The starting design was a 118-residue nanobody, modelled with all three CDR loops against a largely helical patch of its target, an XRE family transcriptional regulator from Rothia. Every structure and binding effect described here was computed, and none was measured.

Target sequence: MSYKEQIARNVRAEMARQGLTQRELATVLNVSRQSVNSRLTCKVEFKVNELKLIADHLGIDVENLYKTSGAQVVAA

Starting nanobody: QVQLVEYGGGSVQAGGYLRLSCVASGSNFRGYDFGWYRQAPGKERELVASIDLFGDTNYADSVKGRFTISRDNAKNTVYLQMNSLKPEDTAVYYCAAGTRYRPGYQYWGQGTQVTVSS

Predicted complex (target, then binder):
Amino acid sequence: MSYKEQIARNVRAEMARQGLTQRELATVLNVSRQSVNSRLTCKVEFKVNELKLIADHLGIDVENLYKTSGAQVVAA
Amino acid sequence: QVQLVEYGGGSVQAGGYLRLSCVASGSNFRGYDFGWYRQAPGKERELVASIDLFGDTNYADSVKGRFTISRDNAKNTVYLQMNSLKPEDTAVYYCAAGTRYRPGYQYWGQGTQVTVSS
Repeated sequence: MSYKEQIARNVRAEMARQGLTQRELATVLNVSRQSVNSRLTCKVEFKVNELKLIADHLGIDVENLYKTSGAQVVAA
Repeated sequence: QVQLVEYGGGSVQAGGYLRLSCVASGSNFRGYDFGWYRQAPGKERELVASIDLFGDTNYADSVKGRFTISRDNAKNTVYLQMNSLKPEDTAVYYCAAGTRYRPGYQYWGQGTQVTVSS
């Protein structure tokens, strides 16, 4: 799995865990819903600033979005 | 992280109007929900109006039809338009910001005084 696929998988996992919708993410990132989908399906990479905005919005450490496969406790 | 500063408070006669501004500095303004709270002397702080990141609003019954909350994401500013002011609206007004992933609002302004004389 490439790093961009791992990052997108981590973002989708957080979205599912926390109930973050694609509509909300589009608002936070100031992009279209379709642009969010392109990032979540790995057609386009998430930018570093976009990952920071997601992490800040959810109240998590941005490193949680970069982590490789493995168990890690995510703060509620 | 965001810092919030309220502007536009002052004294006005009953029936008058004021517009409060809450200017936010920092990142992620678009992702925050905002609220205006007020606290009169000897009373608990109460929510007056709220606006979520999508622009959906809610109002306390005591201000419905008189107050309007709005946000301008390009200016990082939240507004409270207060019309038909009454002496019971006299309070310190606070802007608050947060996200739905934590309880309550996490960031608060210093407050601005609104005084409505009869």

Residues are numbered sequentially along each chain, with no antibody scheme. In CDR1, N28 rested on target L53, R30 lay against target N30, and the backbone of G31 hydrogen-bonded to target H57. In CDR2, L53 and F54 covered target E24 and T27, with F54 also reaching target R23. In CDR3, T99 touched target H57 and bonded to its backbone, while R100 formed a salt bridge with target E24. The neighbouring Y101 hydrogen-bonded to that same glutamate and lay against target Q18, H57 and L58. Each step altered the template, meaning the best design so far, and all replacements were in the binder.

Step 1 replaced F with L at position 54. By the model's reckoning, the variant was a far weaker binder than the template. The phenyl ring had lain across target R23, E24 and T27, and with leucine the nanobody could not be placed reliably. A broad, flat side chain may suit this helix surface better than a branched one.

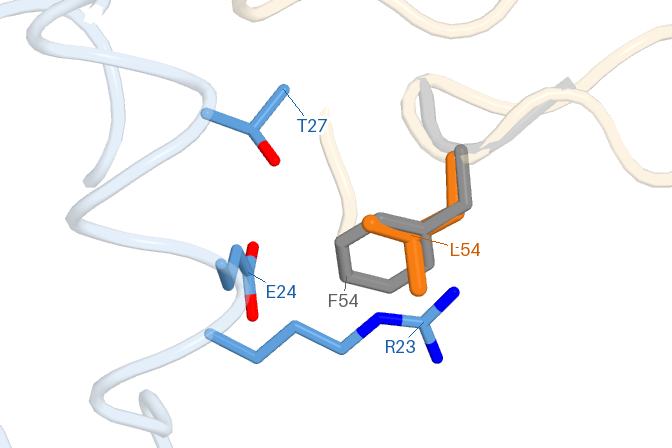
F to L at position 54, overlaid on the template's pose, with the old side chain gray, the new one orange, and target R23, E24 and T27 blue. Here and below, any dashes link polar atoms that lie close in one sampled model; a bond that most other predictions lack is treated as absent in the text.

Step 2 changed D to T at position 33, and this design outperformed the template in predicted binding. Neither residue kept a steady contact with the target, although binder N28 gained packing against target D56. The benefit was presumably indirect. This variant became the template.

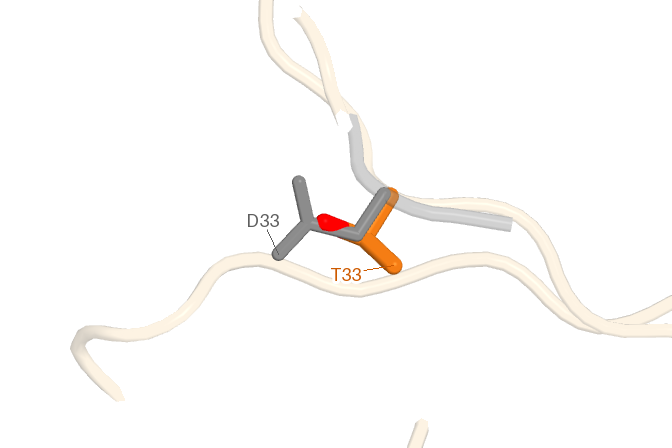
D to T at position 33, with no target residue near enough to draw.

Step 3 combined T to I at position 99 with Y to L at position 101, and computed affinity improved. I99 still lay against target H57 but lacked threonine's hydrogen bond. L101 kept tyrosine's contacts with target Q18 and L20 and gave up those with E24, H57 and L58.

Elsewhere, binder N28 left target D56 and bonded to H57, while binder G31 lost its own bond to that histidine. Binder R100 settled against target E24, and binder R102 bonded to the backbone of target L58. The two aliphatic side chains may have let their neighbours fit better, though neither could be credited alone. Both were carried forward.

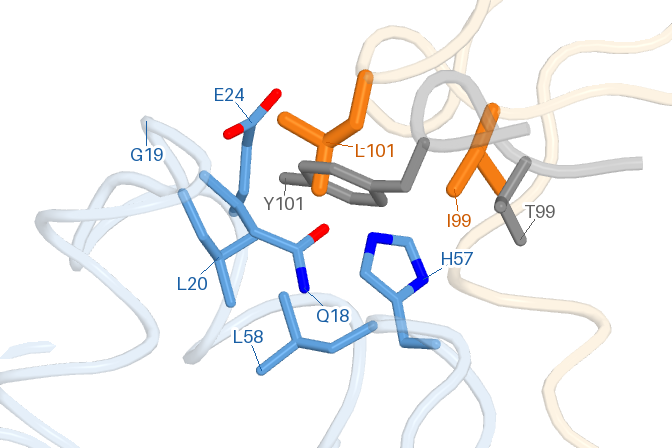
T to I at position 99 and Y to L at position 101, with target Q18, L20, E24, H57 and L58.

Step 4 replaced L with R at position 101, and predicted affinity went down. Arginine kept contact with target L20, bonded to the Q18 backbone and formed a salt bridge with E24. However, binder R100 lost its bond to the target G19 backbone and its packing on E24. The adjacent arginines may have competed for one site, so that the new polar contacts came at a neighbour's expense.

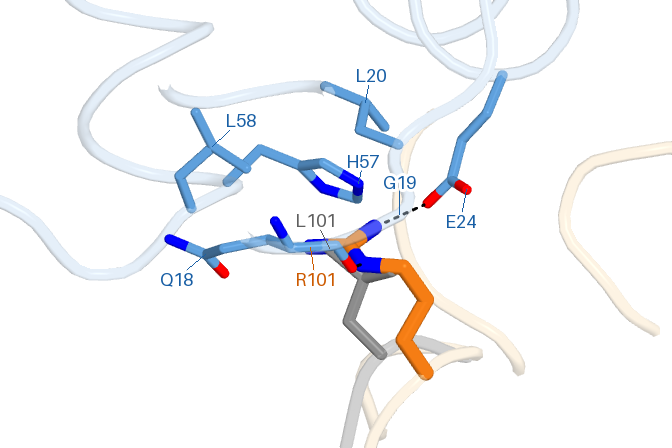
L to R at position 101, with target Q18, G19, L20 and E24.

Step 5 paired L to H at position 101 with R to Y at position 102, and the prediction pointed to a large loss in affinity. Where leucine had rested on target Q18 and L20, histidine only grazed Q18. Tyrosine found no lasting contact to replace arginine's bond to the target L58 backbone. Either loss could have mattered.

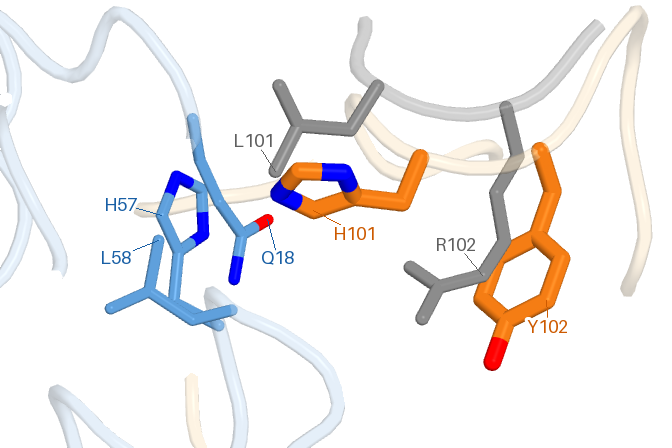
L to H at position 101 and R to Y at position 102, with the template overlaid on the new pose near target Q18, H57 and L58.

Step 6 changed N to S at position 28 and F to I at position 54. Modelled affinity decreased sharply. N28 had touched and hydrogen-bonded to target H57, and F54 had covered target R23 and E24. No dependable pose emerged, so the shorter reach of serine and the missing ring both remained possible causes.

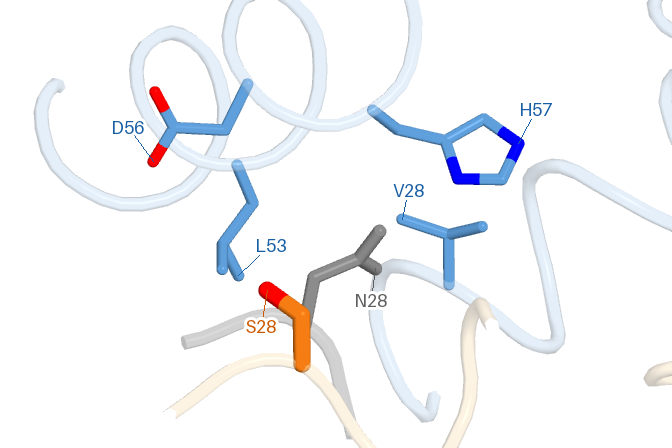
N to S at position 28, with target V28, L53, D56 and H57.

Step 7 made three replacements: G to E at position 31, L to A at position 53 and I to V at position 99. The model judged this a much weaker binder than the template and could not dock it convincingly. G31 had skimmed target V28 and H57, binder L53 had covered target E24 and T27, and I99 had met target H57. Trimming two packing side chains while adding bulk and charge at the glycine plausibly spoiled the fit.

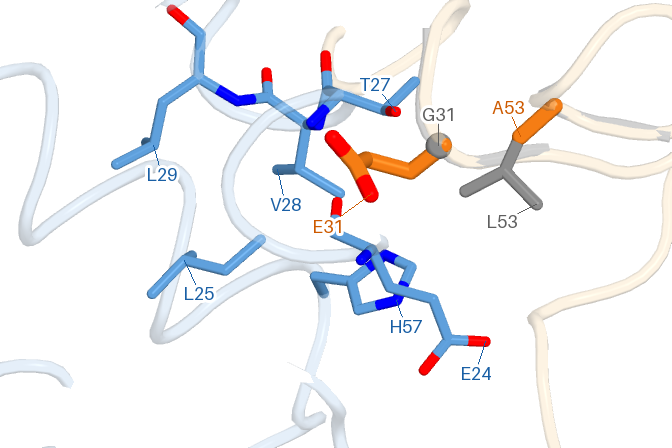
G to E at position 31 and L to A at position 53, on the template's pose near target E24, T27, V28 and H57.

Step 8 introduced L to I at position 53, L to A at position 101 and R to L at position 102. The design fell far short of the template in predicted binding, and its placement was uncertain. The original leucines had rested on target E24 and T27 and on target Q18 and L20, respectively. Isoleucine branches differently, alanine offers little surface, and a leucine side chain cannot donate arginine's hydrogen bond, so any of the three could have contributed.

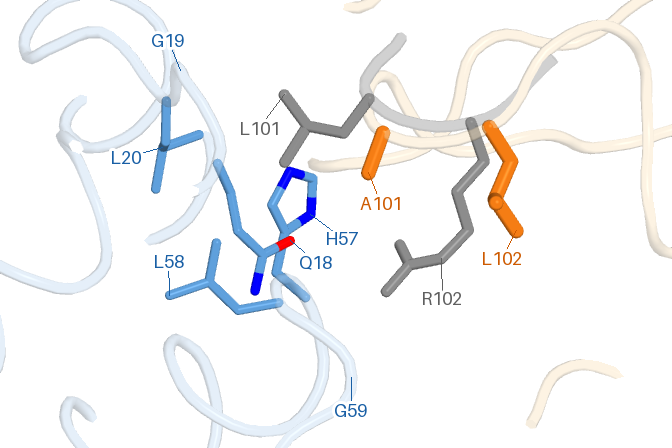
L to A at position 101 and R to L at position 102, on the template's pose near target Q18, L20, H57 and L58.

Step 9 swapped two neighbours, L to F at position 53 and F to L at position 54. Computed affinity declined steeply, and their packing across target R23, E24 and T27 gave way to no clear binding mode. The composition was unchanged, which suggested that the ring's location mattered more than the loop's overall hydrophobicity.

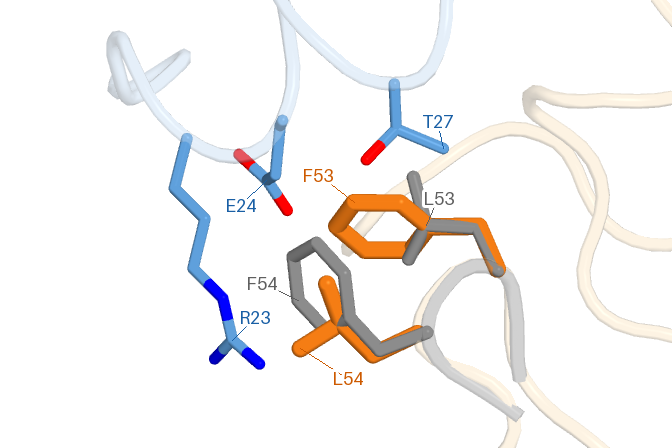
L to F at position 53 and F to L at position 54, on the template's pose near target R23, E24 and T27.

Step 10 replaced G with D at position 104, and predicted affinity went down a long way. Neither residue steadily touched the target, but binder R102 lost its bond to the target L58 backbone. Glycine allows backbone angles that other residues resist, so it may have helped CDR3 present R102. The added negative charge could also have diverted that arginine.

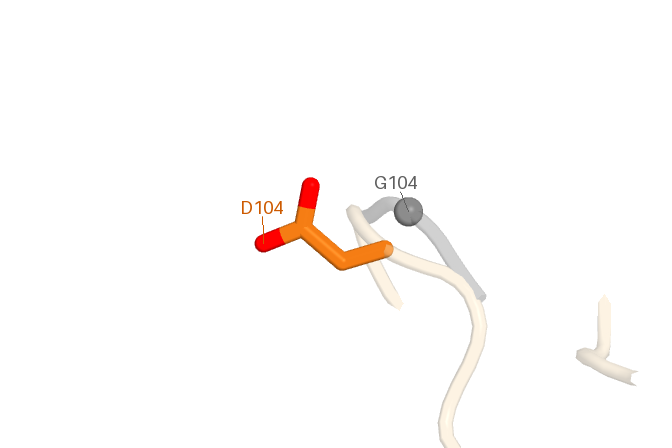
G to D at position 104, with no target residue near enough to draw.

Step 11 changed G to L at position 31, and the prediction read as a heavy loss in affinity. Glycine had only brushed target V28 and H57, yet leucine left the nanobody without a credible pose. This position probably needed glycine's small size or its backbone freedom.

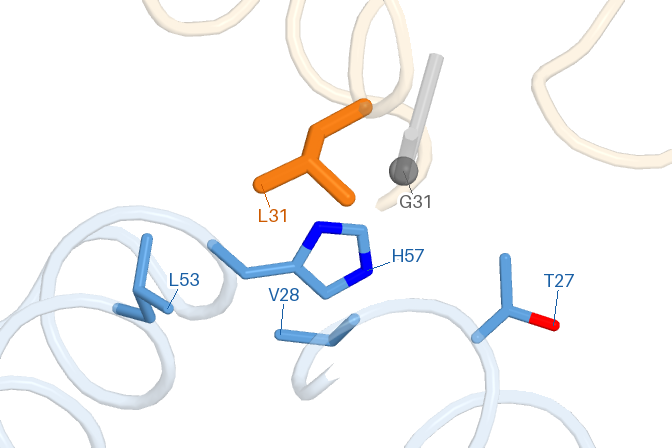
G to L at position 31, with target T27, V28, L53 and H57.

Step 12 replaced R with Q at position 100. Expected affinity decreased greatly, and the model settled on no reliable complex. Arginine had both bonded to the target G19 backbone and paired with target E24. Glutamine can form hydrogen bonds but is shorter and uncharged, which pointed to charge and reach as the likely requirements.

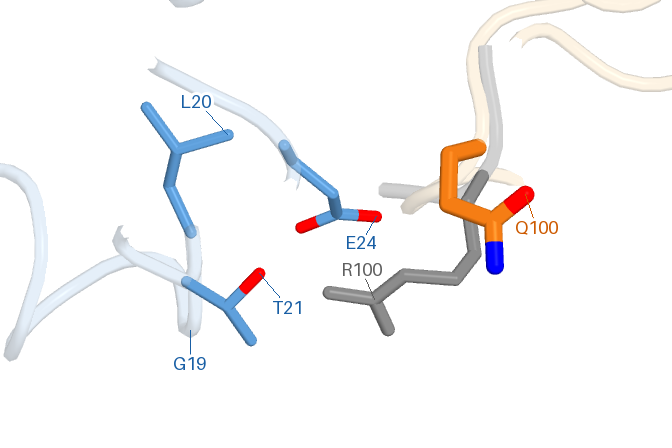
R to Q at position 100, on the template's pose near target G19, L20, T21 and E24.

Step 13 combined G to R at position 31, L to F at position 53 and I to P at position 99. By the model's estimate, this was a far weaker binder, with no well-defined pose. Larger residues replaced the glycine near target V28 and the leucine on target E24 and T27, while proline may have distorted the loop where I99 had met target H57. These effects could not be separated.

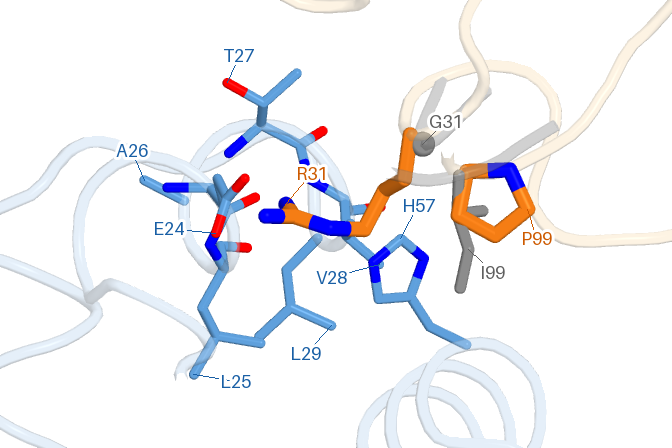
G to R at position 31 and I to P at position 99, on the template's pose near target T27, V28 and H57.

Step 14 combined F to Y at position 54, G to E at position 98 and Y to L at position 105. This design surpassed the template in predicted binding. Y54 kept the ring's contacts with target R23 and E24, added T27, and hydrogen-bonded to the E24 backbone. Positions 98 and 105 had no steady target contact before or after. Binder R100 stopped packing against target E24 but kept its salt bridge, and binder L101 lost target Q18. The tyrosine offered the most visible explanation, but it was not tested alone. All three replacements entered the template.

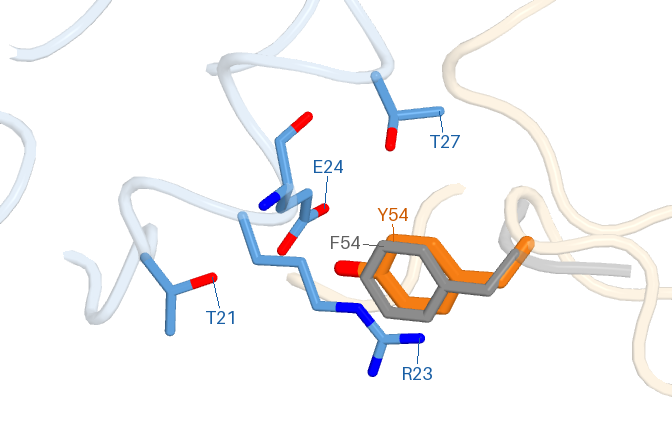
F to Y at position 54, with target T21, R23, E24 and T27.

Step 15 changed Y to L at position 54, and computed affinity declined. Leucine still touched target R23 and E24 but lost T27 and the backbone bond. New contacts from binder R30 to target T27 and from binder L101 to target Q18 evidently did not compensate. The pose survived, unlike in step 1, but an aromatic ring was again preferred.

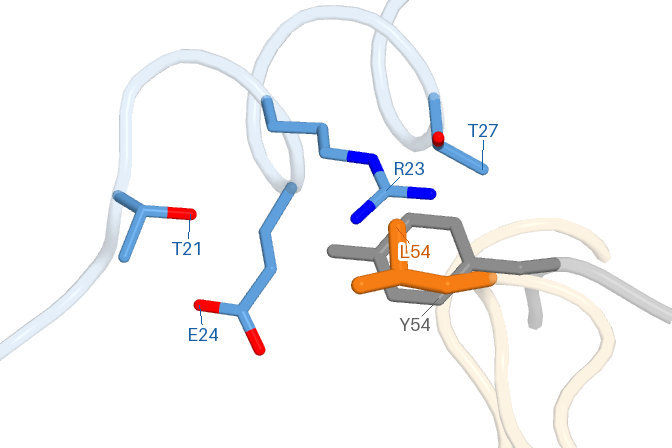
Y to L at position 54, with target T21, R23, E24 and T27.

Step 16 paired I to L at position 99 with L to D at position 101. Predicted affinity dropped sharply, and no trustworthy pose remained. The old residues had rested on target H57 and L20, respectively. Aspartate would put a negative charge beside the hydrophobic L20 and near target E24, a likely mismatch, although the altered branching at position 99 may also have hurt.

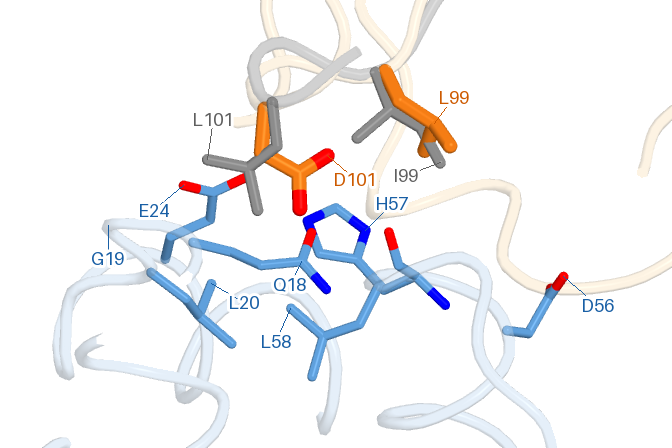
I to L at position 99 and L to D at position 101, on the template's pose near target Q18, L20, E24 and H57.

Step 17 introduced N to L at position 28, L to F at position 53 and R to D at position 100. The prediction indicated a large loss in affinity, with the binding mode unresolved. Leucine lacked the amide with which N28 could bond to target H57, and phenylalanine added bulk over target E24 and T27. Aspartate reversed the charge facing E24, a plausible cause given step 12, though not one isolated here.

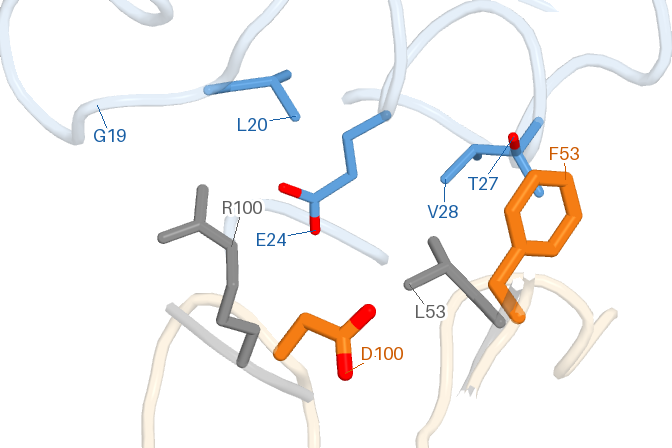
R to D at position 100 and L to F at position 53, on the template's pose near target G19, E24 and T27.

The best design overall came from step 14 and was predicted to bind far better than the start. It carried D to T at position 33, F to Y at 54, G to E at 98, T to I at 99, Y to L at 101 and Y to L at 105. Its confidently modelled interface also had binder S27 bonded to target D56, and binder R102 now bonded to the backbones of target D56 and H57.

Final nanobody: QVQLVEYGGGSVQAGGYLRLSCVASGSNFRGYTFGWYRQAPGKERELVASIDLYGDTNYADSVKGRFTISRDNAKNTVYLQMNSLKPEDTAVYYCAAEIRLRPGLQYWGQGTQVTVSS

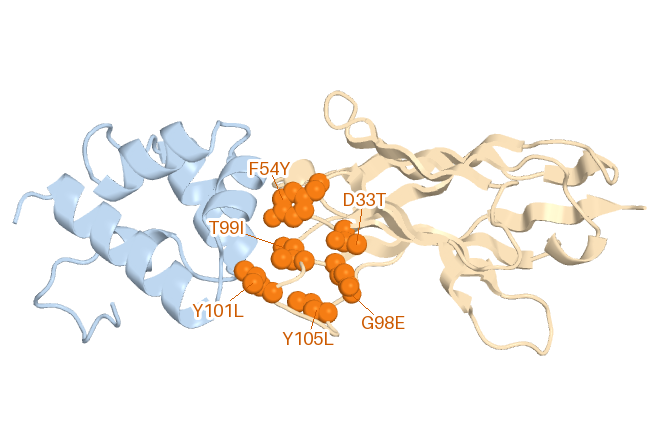
The whole final complex, with the target pale blue, the binder pale orange and side chains that differ from the start as orange spheres.

Around target E24, the predictions favored a binder with arginine at position 100 for the salt bridge, leucine at 53 for packing, and an aromatic ring at 54, where tyrosine could add a hydrogen bond. Around target H57, they favored asparagine at 28 and isoleucine at 99, with arginine at 102 bonding to the target backbone. Leucine at 101 suited target L20. The preferences at 28, 53, 99 and 102 were less certain, since those positions changed only in combinations. The predictions argued against replacing the glycines at 31 and 104, removing the ring at 54, losing the positive charge at 100, or placing a charge at 101.